An isoleucine on one helix of the target, a bacterial polymerase nucleotidyl transferase domain-containing protein, lay against both loop and framework residues of the starting nanobody. All structures and binding changes described here were computed, and none has been tested experimentally.

Target sequence: MAKRKVKAAIEFLERCLKEGGVTPSRIILFGSQAKGKATKESDIDVVIISEDFRNKDILQRAAMTKDAEVRTLKKFMIPLDIVTLTPEENNTSLITAYTQDADVVSAK

Starting nanobody: QVQLQESGGGLVQAGGSLRLSCAASGNTSSISLSGWYRQAPGKEREFVAGITRVFTNYADSVKGRFTISRDNAKNTVYLQMNSLKPEDTAVYYCAATLRGTHELYWGQGTQVTVSS

A model of the two together, with the target as the first chain:
Amino acid sequence: MAKRKVKAAIEFLERCLKEGGVTPSRIILFGSQAKGKATKESDIDVVIISEDFRNKDILQRAAMTKDAEVRTLKKFMIPLDIVTLTPEENNTSLITAYTQDADVVSAK
Amino acid sequence: QVQLQESGGGLVQAGGSLRLSCAASGNTSSISLSGWYRQAPGKEREFVAGITRVFTNYADSVKGRFTISRDNAKNTVYLQMNSLKPEDTAVYYCAATLRGTHELYWGQGTQVTVSS
Repeated sequence: MAKRKVKAAIEFLERCLKEGGVTPSRIILFGSQAKGKATKESDIDVVIISEDFRNKDILQRAAMTKDAEVRTLKKFMIPLDIVTLTPEENNTSLITAYTQDADVVSAK
Repeated sequence: QVQLQESGGGLVQAGGSLRLSCAASGNTSSISLSGWYRQAPGKEREFVAGITRVFTNYADSVKGRFTISRDNAKNTVYLQMNSLKPEDTAVYYCAATLRGTHELYWGQGTQVTVSS
């Protein structure tokens, strides 16, 4: 049940991001939600990977994702912990040591 | 509410090193990302380095010279600045955002002056 709510929240987040002009190439779940150790009050920890973050600093990226984050919080009542990466940054990050793929973009 | 307090600034000769600290207090468990920005006189504030639980990144102008790190037990983020240049002279600001609400907080800044 918690897994289905998390998946629904990620799908809603993706929709909100697209409406706001951010096109994710992947959305990756990490942290306690990824490892199956989540409680009801656990955050949803996600990495958003997008080319739209190129040449954007951390505050610019935060502004680009703010509406989607706030709307998702209001709908699902679970806080998000969002990391924003370009595809290039994702290739060089340590993220793979801490993540499990909950890839809403690829969940066909 | 989160409060951020920078320290470690000062005057240093070119080629020298400084370590800045950003101590966070208040609702620190909600912090999702932290970063350093700087503002030279007459210029816009610019990004220096950022850190999350899983990722760090740097402005091109500081890559290889500056290292951001975090001590979660002390709720403190550090900026180790090596090989300092006069163009690094600026007021350095710590920034943090909260998860969920996306609230943004800034410290008051610490002056770094690099003499040639």

Numbering runs sequentially along each chain, without an antibody scheme. The nanobody's Leu33, Tyr37 and Phe47 met that isoleucine, target Ile58. Its CDR2 lay across a hydrophobic patch around target Val83, while CDR3 reached target Asp43, Lys66 and Glu69. Each round mutated the best design so far, termed the parent sequence.

In the first round, p.Gly35Lys/p.Leu104Val sent computed binding sharply down. Gly35 in CDR1 had grazed target Ile58, and Leu104 in CDR3 had rested on target Leu59. No reliable pose emerged, so crowding by the lysine remained only a possible cause.

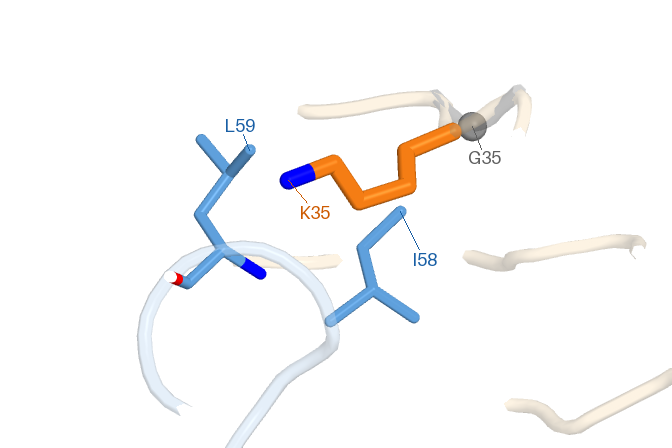
The p.Gly35Lys variant laid onto the earlier pose near target Ile58 and Leu59, with the old side chain gray, the new one orange and target residues blue. Each close-up shows one of several predicted models, with close polar atoms joined by dashes; the text follows the consensus of the predictions, so the two can differ.

With p.Val54Pro/p.Phe55Leu in CDR2, computed binding fell steeply. Val54 had contacted target Phe30, Val83, Ile95 and Tyr98, and Phe55 had covered target Leu85, Glu89 and Ser93. Proline restricts the backbone and leucine offers less surface, but the uncertain pose implicated neither individually.

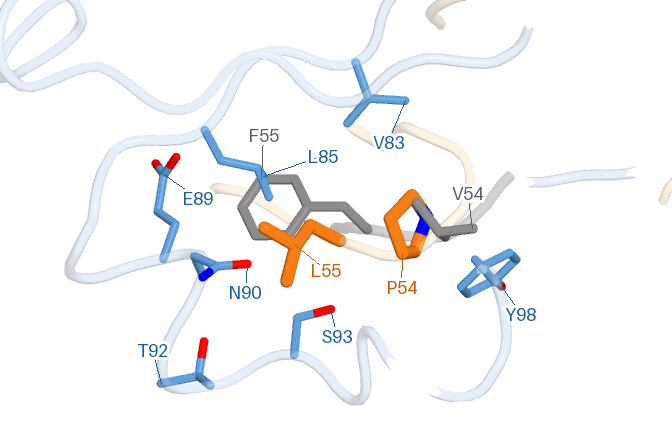
The p.Val54Pro/p.Phe55Leu mutations near target Val83, Leu85, Glu89 and Tyr98.

The pair p.Arg53Phe/p.His102Met brought a large drop in computed binding. Arg53 in CDR2 had formed salt bridges with target Asp45 and Asp81, and His102 in CDR3 had hydrogen-bonded to the backbone of target Ala62. Neither replacement could supply those interactions, although the complex was not modelled with confidence.

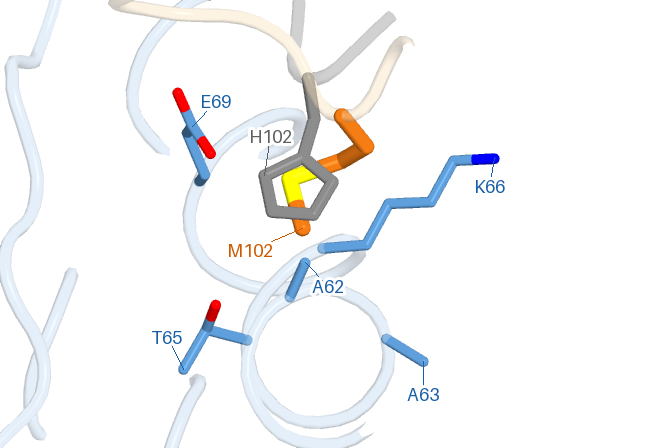
The p.His102Met mutation near target Ala62, Lys66 and Glu69.

After p.Gly50Leu/p.His102Asn, computed binding went far down. Gly50 in CDR2 had only brushed target Ile58, while His102 had also leaned on target Lys66 and Glu69. Leucine may have lacked room, but no dependable pose was available to show it.

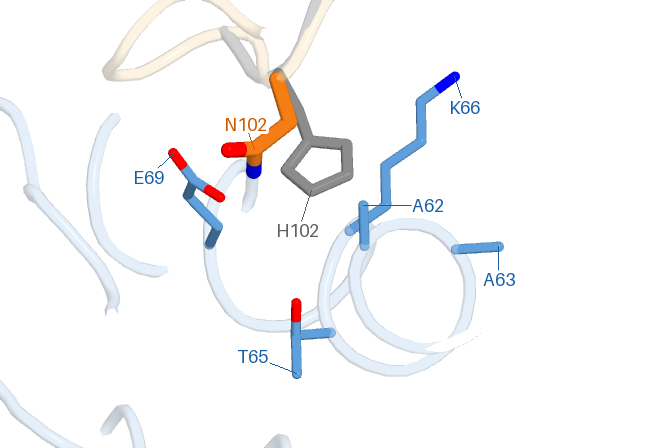
The p.His102Asn variant laid onto the earlier pose near target Ala62, Lys66 and Glu69.

The single CDR2 mutation p.Asn57Gln raised computed binding. Asparagine had made only glancing contacts, whereas glutamine hydrogen-bonded to the backbone of target Lys56 and Ile58 and lay against target Asp57 and Ile58. The extra methylene probably brought the amide within reach. This variant became the parent sequence.

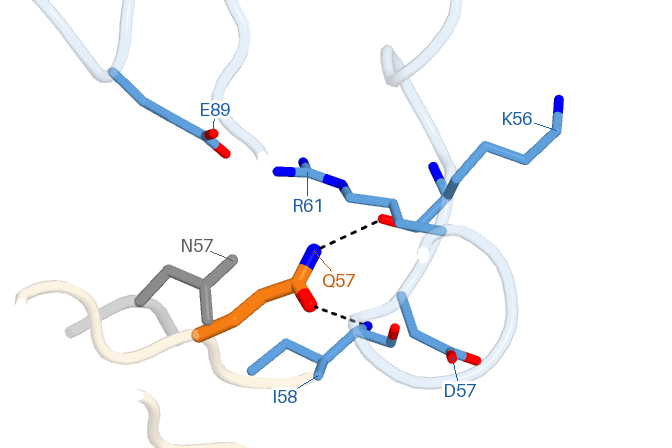
The p.Asn57Gln mutation near target Lys56, Asp57 and Ile58.

Next, p.Gly50Ser lowered computed binding. Serine made fuller contact with target Ile58, but the nanobody's Gln57 lost its bond to target Lys56 and its contact with target Asp57. Even a small side chain here seemed to disturb neighbouring interactions.

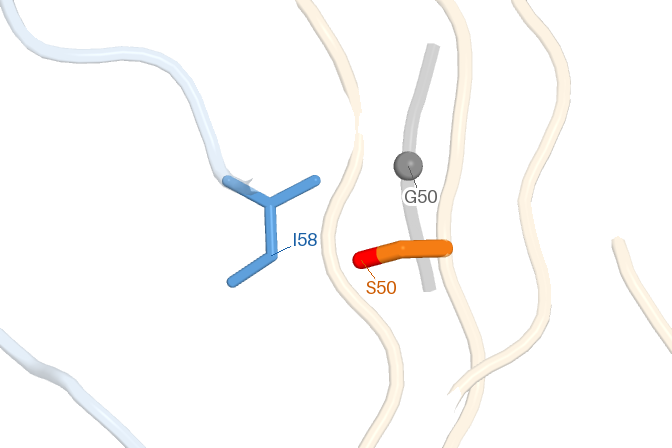
The p.Gly50Ser mutation beside target Ile58.

Under p.Gln57Glu/p.Gly100Phe, computed binding dropped heavily, and the pose was unreliable. Glutamate cannot donate hydrogen bonds as Gln57 could, and would bring negative charge near target Asp57. Phenylalanine added bulk in CDR3 where the Gly100 backbone had bonded to target Glu69. Either could have been responsible.

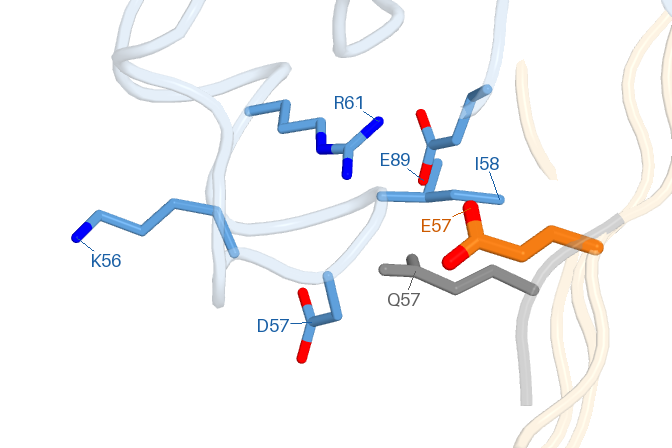
The p.Gln57Glu mutation near target Lys56, Asp57 and Ile58.

Computed binding went up with p.Thr52Gln/p.Val54Phe, both in CDR2. Thr52 had scarcely reached target Val83, whereas Gln52 rested on it and hydrogen-bonded to the backbone of target Ile82. Phe54 kept the valine's contacts with target Val83, Ile95 and Tyr98 and added Phe30 and Val47, plausibly filling the hydrophobic patch better. Both mutations entered the parent sequence.

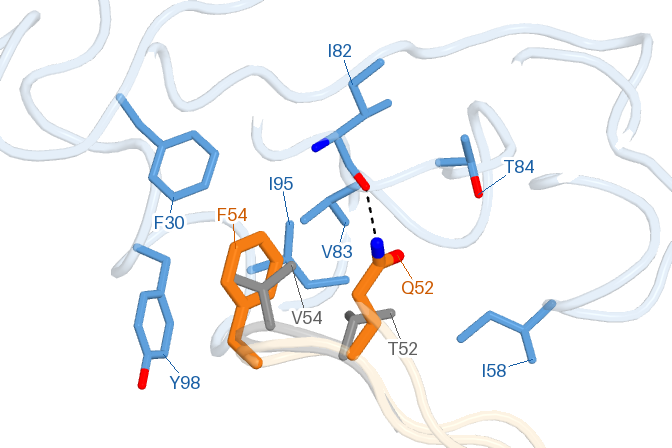
The p.Thr52Gln/p.Val54Phe mutations among target Phe30, Ile82, Val83, Ile95 and Tyr98.

The combination p.Phe54Met/p.His102Gln left computed binding essentially unchanged. Of the phenylalanine's target partners, Met54 retained only Tyr98. Gln102 preserved the histidine's contacts with target Lys66 and Glu69, including a hydrogen bond to the latter, but lost Ala62. The contacts did not explain why these losses cost so little, and the parent sequence was retained.

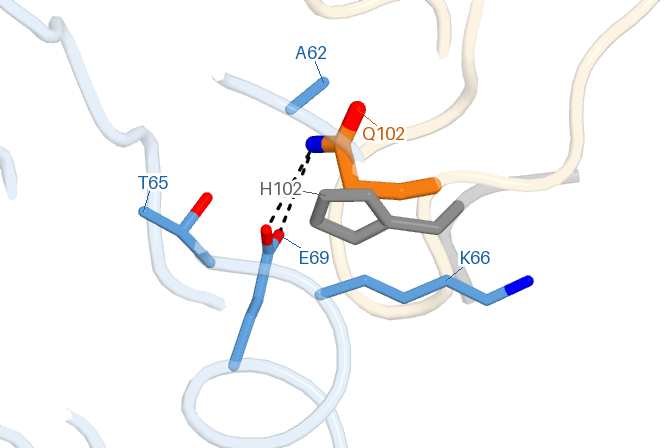
The p.His102Gln mutation near target Ala62, Lys66 and Glu69.

On introducing p.Arg53Gly/p.Phe54Val, computed binding declined. Glycine gave up the salt bridges to target Asp45 and Asp81 and the contacts with target Phe30 and Val83, while Val54 reached only target Tyr98. Charge pairing and hydrophobic cover were lost together, so their costs could not be separated.

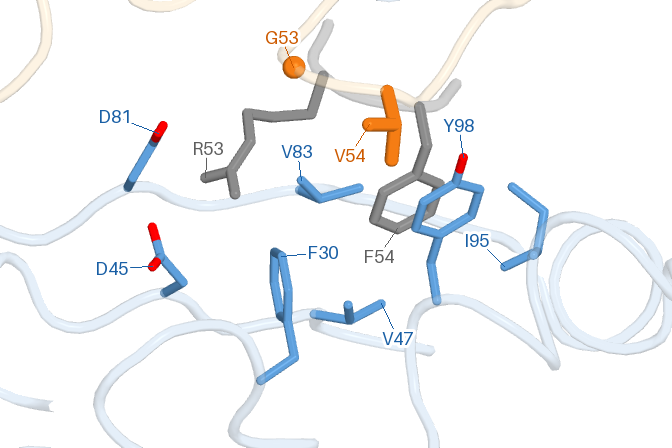
The p.Arg53Gly/p.Phe54Val mutations near target Phe30, Asp45, Asp81, Val83 and Tyr98.

Two reductions in size, p.Leu33Val/p.Thr97Ser, moved computed binding up. Val33 in CDR1 contacted target Ile58 and Leu59 as leucine had, and Ser97 in CDR3 only skimmed target Leu59, Ala62 and Lys66, where threonine had skimmed Leu59. Elsewhere, the nanobody's Phe55 gained target Ile58, while its His102 lost the bond to target Ala62 and its Trp106 left target Leu59. These shifts gave no clear explanation. Both mutations were carried forward.

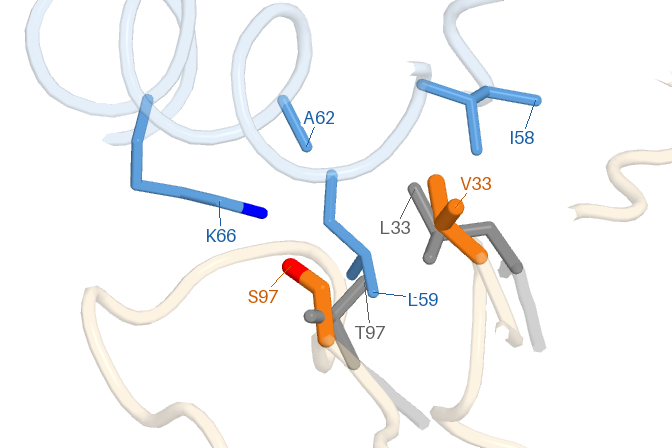
The p.Leu33Val/p.Thr97Ser mutations near target Ile58, Leu59, Ala62 and Lys66.

With p.Gln52Leu/p.Arg99Lys, computed binding held steady. Leu52 stayed on target Val83 without the glutamine's backbone bonds to target Ile82 and Thr84, suggesting that those bonds were dispensable. In CDR3, Lys99 preserved the salt bridge to target Asp43. Neither mutation was kept.

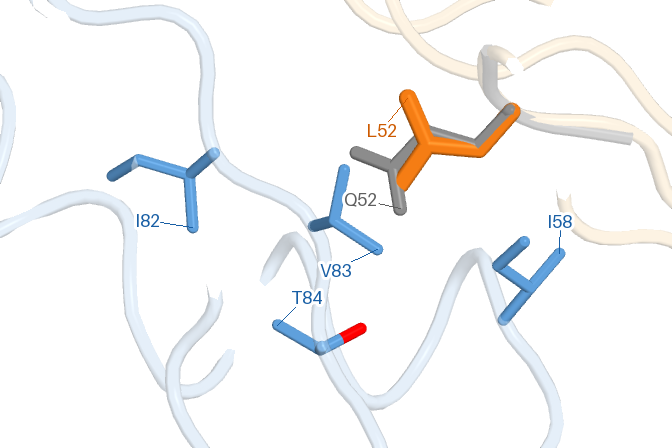
The p.Gln52Leu mutation near target Ile82, Val83 and Thr84.

The CDR2 mutation p.Thr56Ile made no appreciable difference to computed binding. Neither side chain made lasting contact with the target, and threonine was retained.

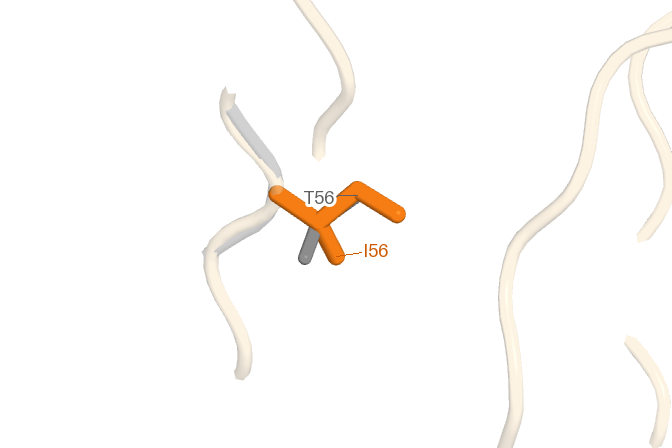
The p.Thr56Ile mutation, with no target residue close enough to be drawn.

Computed binding went down after p.Phe54Ile/p.Ser97Ile. Ile54 touched target Leu94 and Tyr98 but relinquished Phe30, Val83 and Ile95, while Ile97 settled against target Leu59. The branched residue may have fitted the patch less well than the ring, though added bulk at nanobody position 97 could also have contributed.

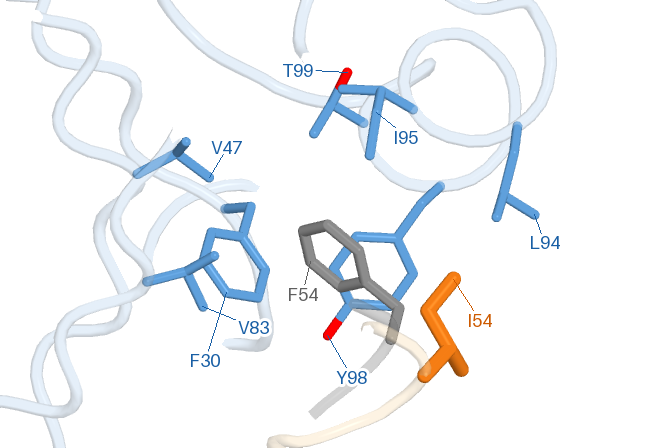
The p.Phe54Ile mutation near target Phe30, Val83, Leu94, Ile95 and Tyr98.

Alone, p.Gly50Phe drove computed binding far down and left the pose in doubt. Together with the serine and leucine variants, this suggested little room for a side chain at this position beside target Ile58.

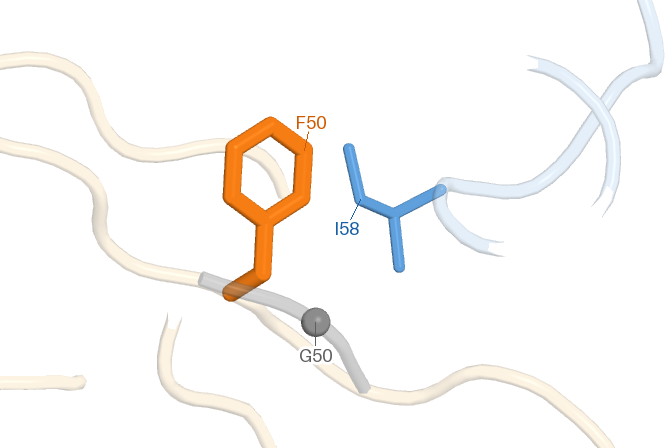
The p.Gly50Phe mutation beside target Ile58.

The pair p.Phe54Asp/p.Leu104Val reduced computed binding. Asp54 kept none of the ring's contacts, as might be expected of a carboxylate facing a hydrophobic patch. Nanobody position 104 merely grazed target Leu59 before and after, making the aspartate the likelier cause.

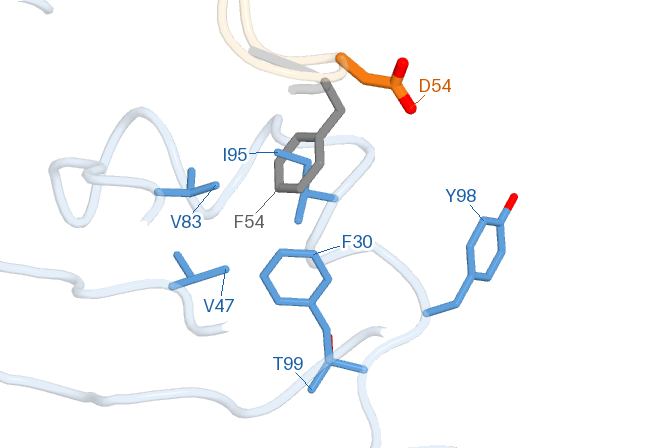
The p.Phe54Asp mutation near target Phe30, Val83, Ile95 and Tyr98.

The best design overall carried p.Leu33Val/p.Thr52Gln/p.Val54Phe/p.Asn57Gln/p.Thr97Ser. Its computed binding was far above that of the starting nanobody, and its interface was predicted with confidence.

Final nanobody: QVQLQESGGGLVQAGGSLRLSCAASGNTSSISVSGWYRQAPGKEREFVAGIQRFFTQYADSVKGRFTISRDNAKNTVYLQMNSLKPEDTAVYYCAASLRGTHELYWGQGTQVTVSS

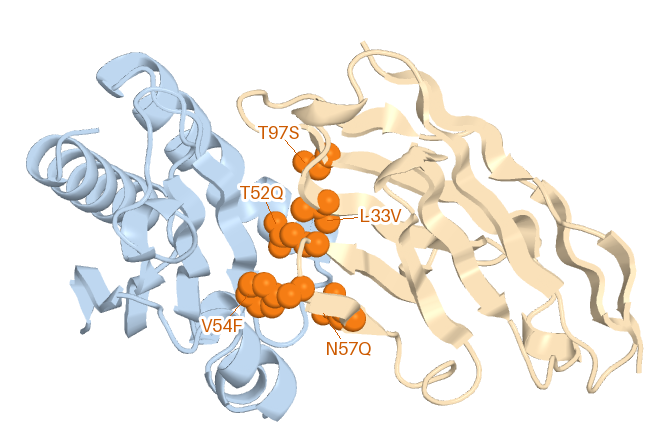
The whole final complex, with the target pale blue, the nanobody pale orange and side chains that differ from the start shown as orange spheres.

For this target, the predictions favored an interface centred on CDR2. They favored a large hydrophobic residue at nanobody position 54 over target Phe30, Val83, Ile95 and Tyr98, with phenylalanine giving the widest cover and methionine tolerated in one pairing. Beside it, Arg53 paired with target Asp45 and Asp81, Phe55 covered target Ile58, Leu85 and Glu89, and either glutamine or leucine at position 52 reached target Val83. Glutamine at position 57, bonding to the backbone of target Lys56 and Ile58, was the only gain traced to a single mutation.

Around this core, the models favored the compact pair Val33 and Ser97 near target Leu59, with framework Tyr37 and Phe47 against target Asp57. CDR3 supplied a positive charge at position 99 for target Asp43 and backbone bonds to target Lys66 and Glu69. The predictions argued most directly against replacing the nanobody's Gly50. On the weaker evidence of paired mutations, they also disfavored losing Arg53, placing proline or an acid at position 54, an acid at 57, or bulky residues at 35 and 100.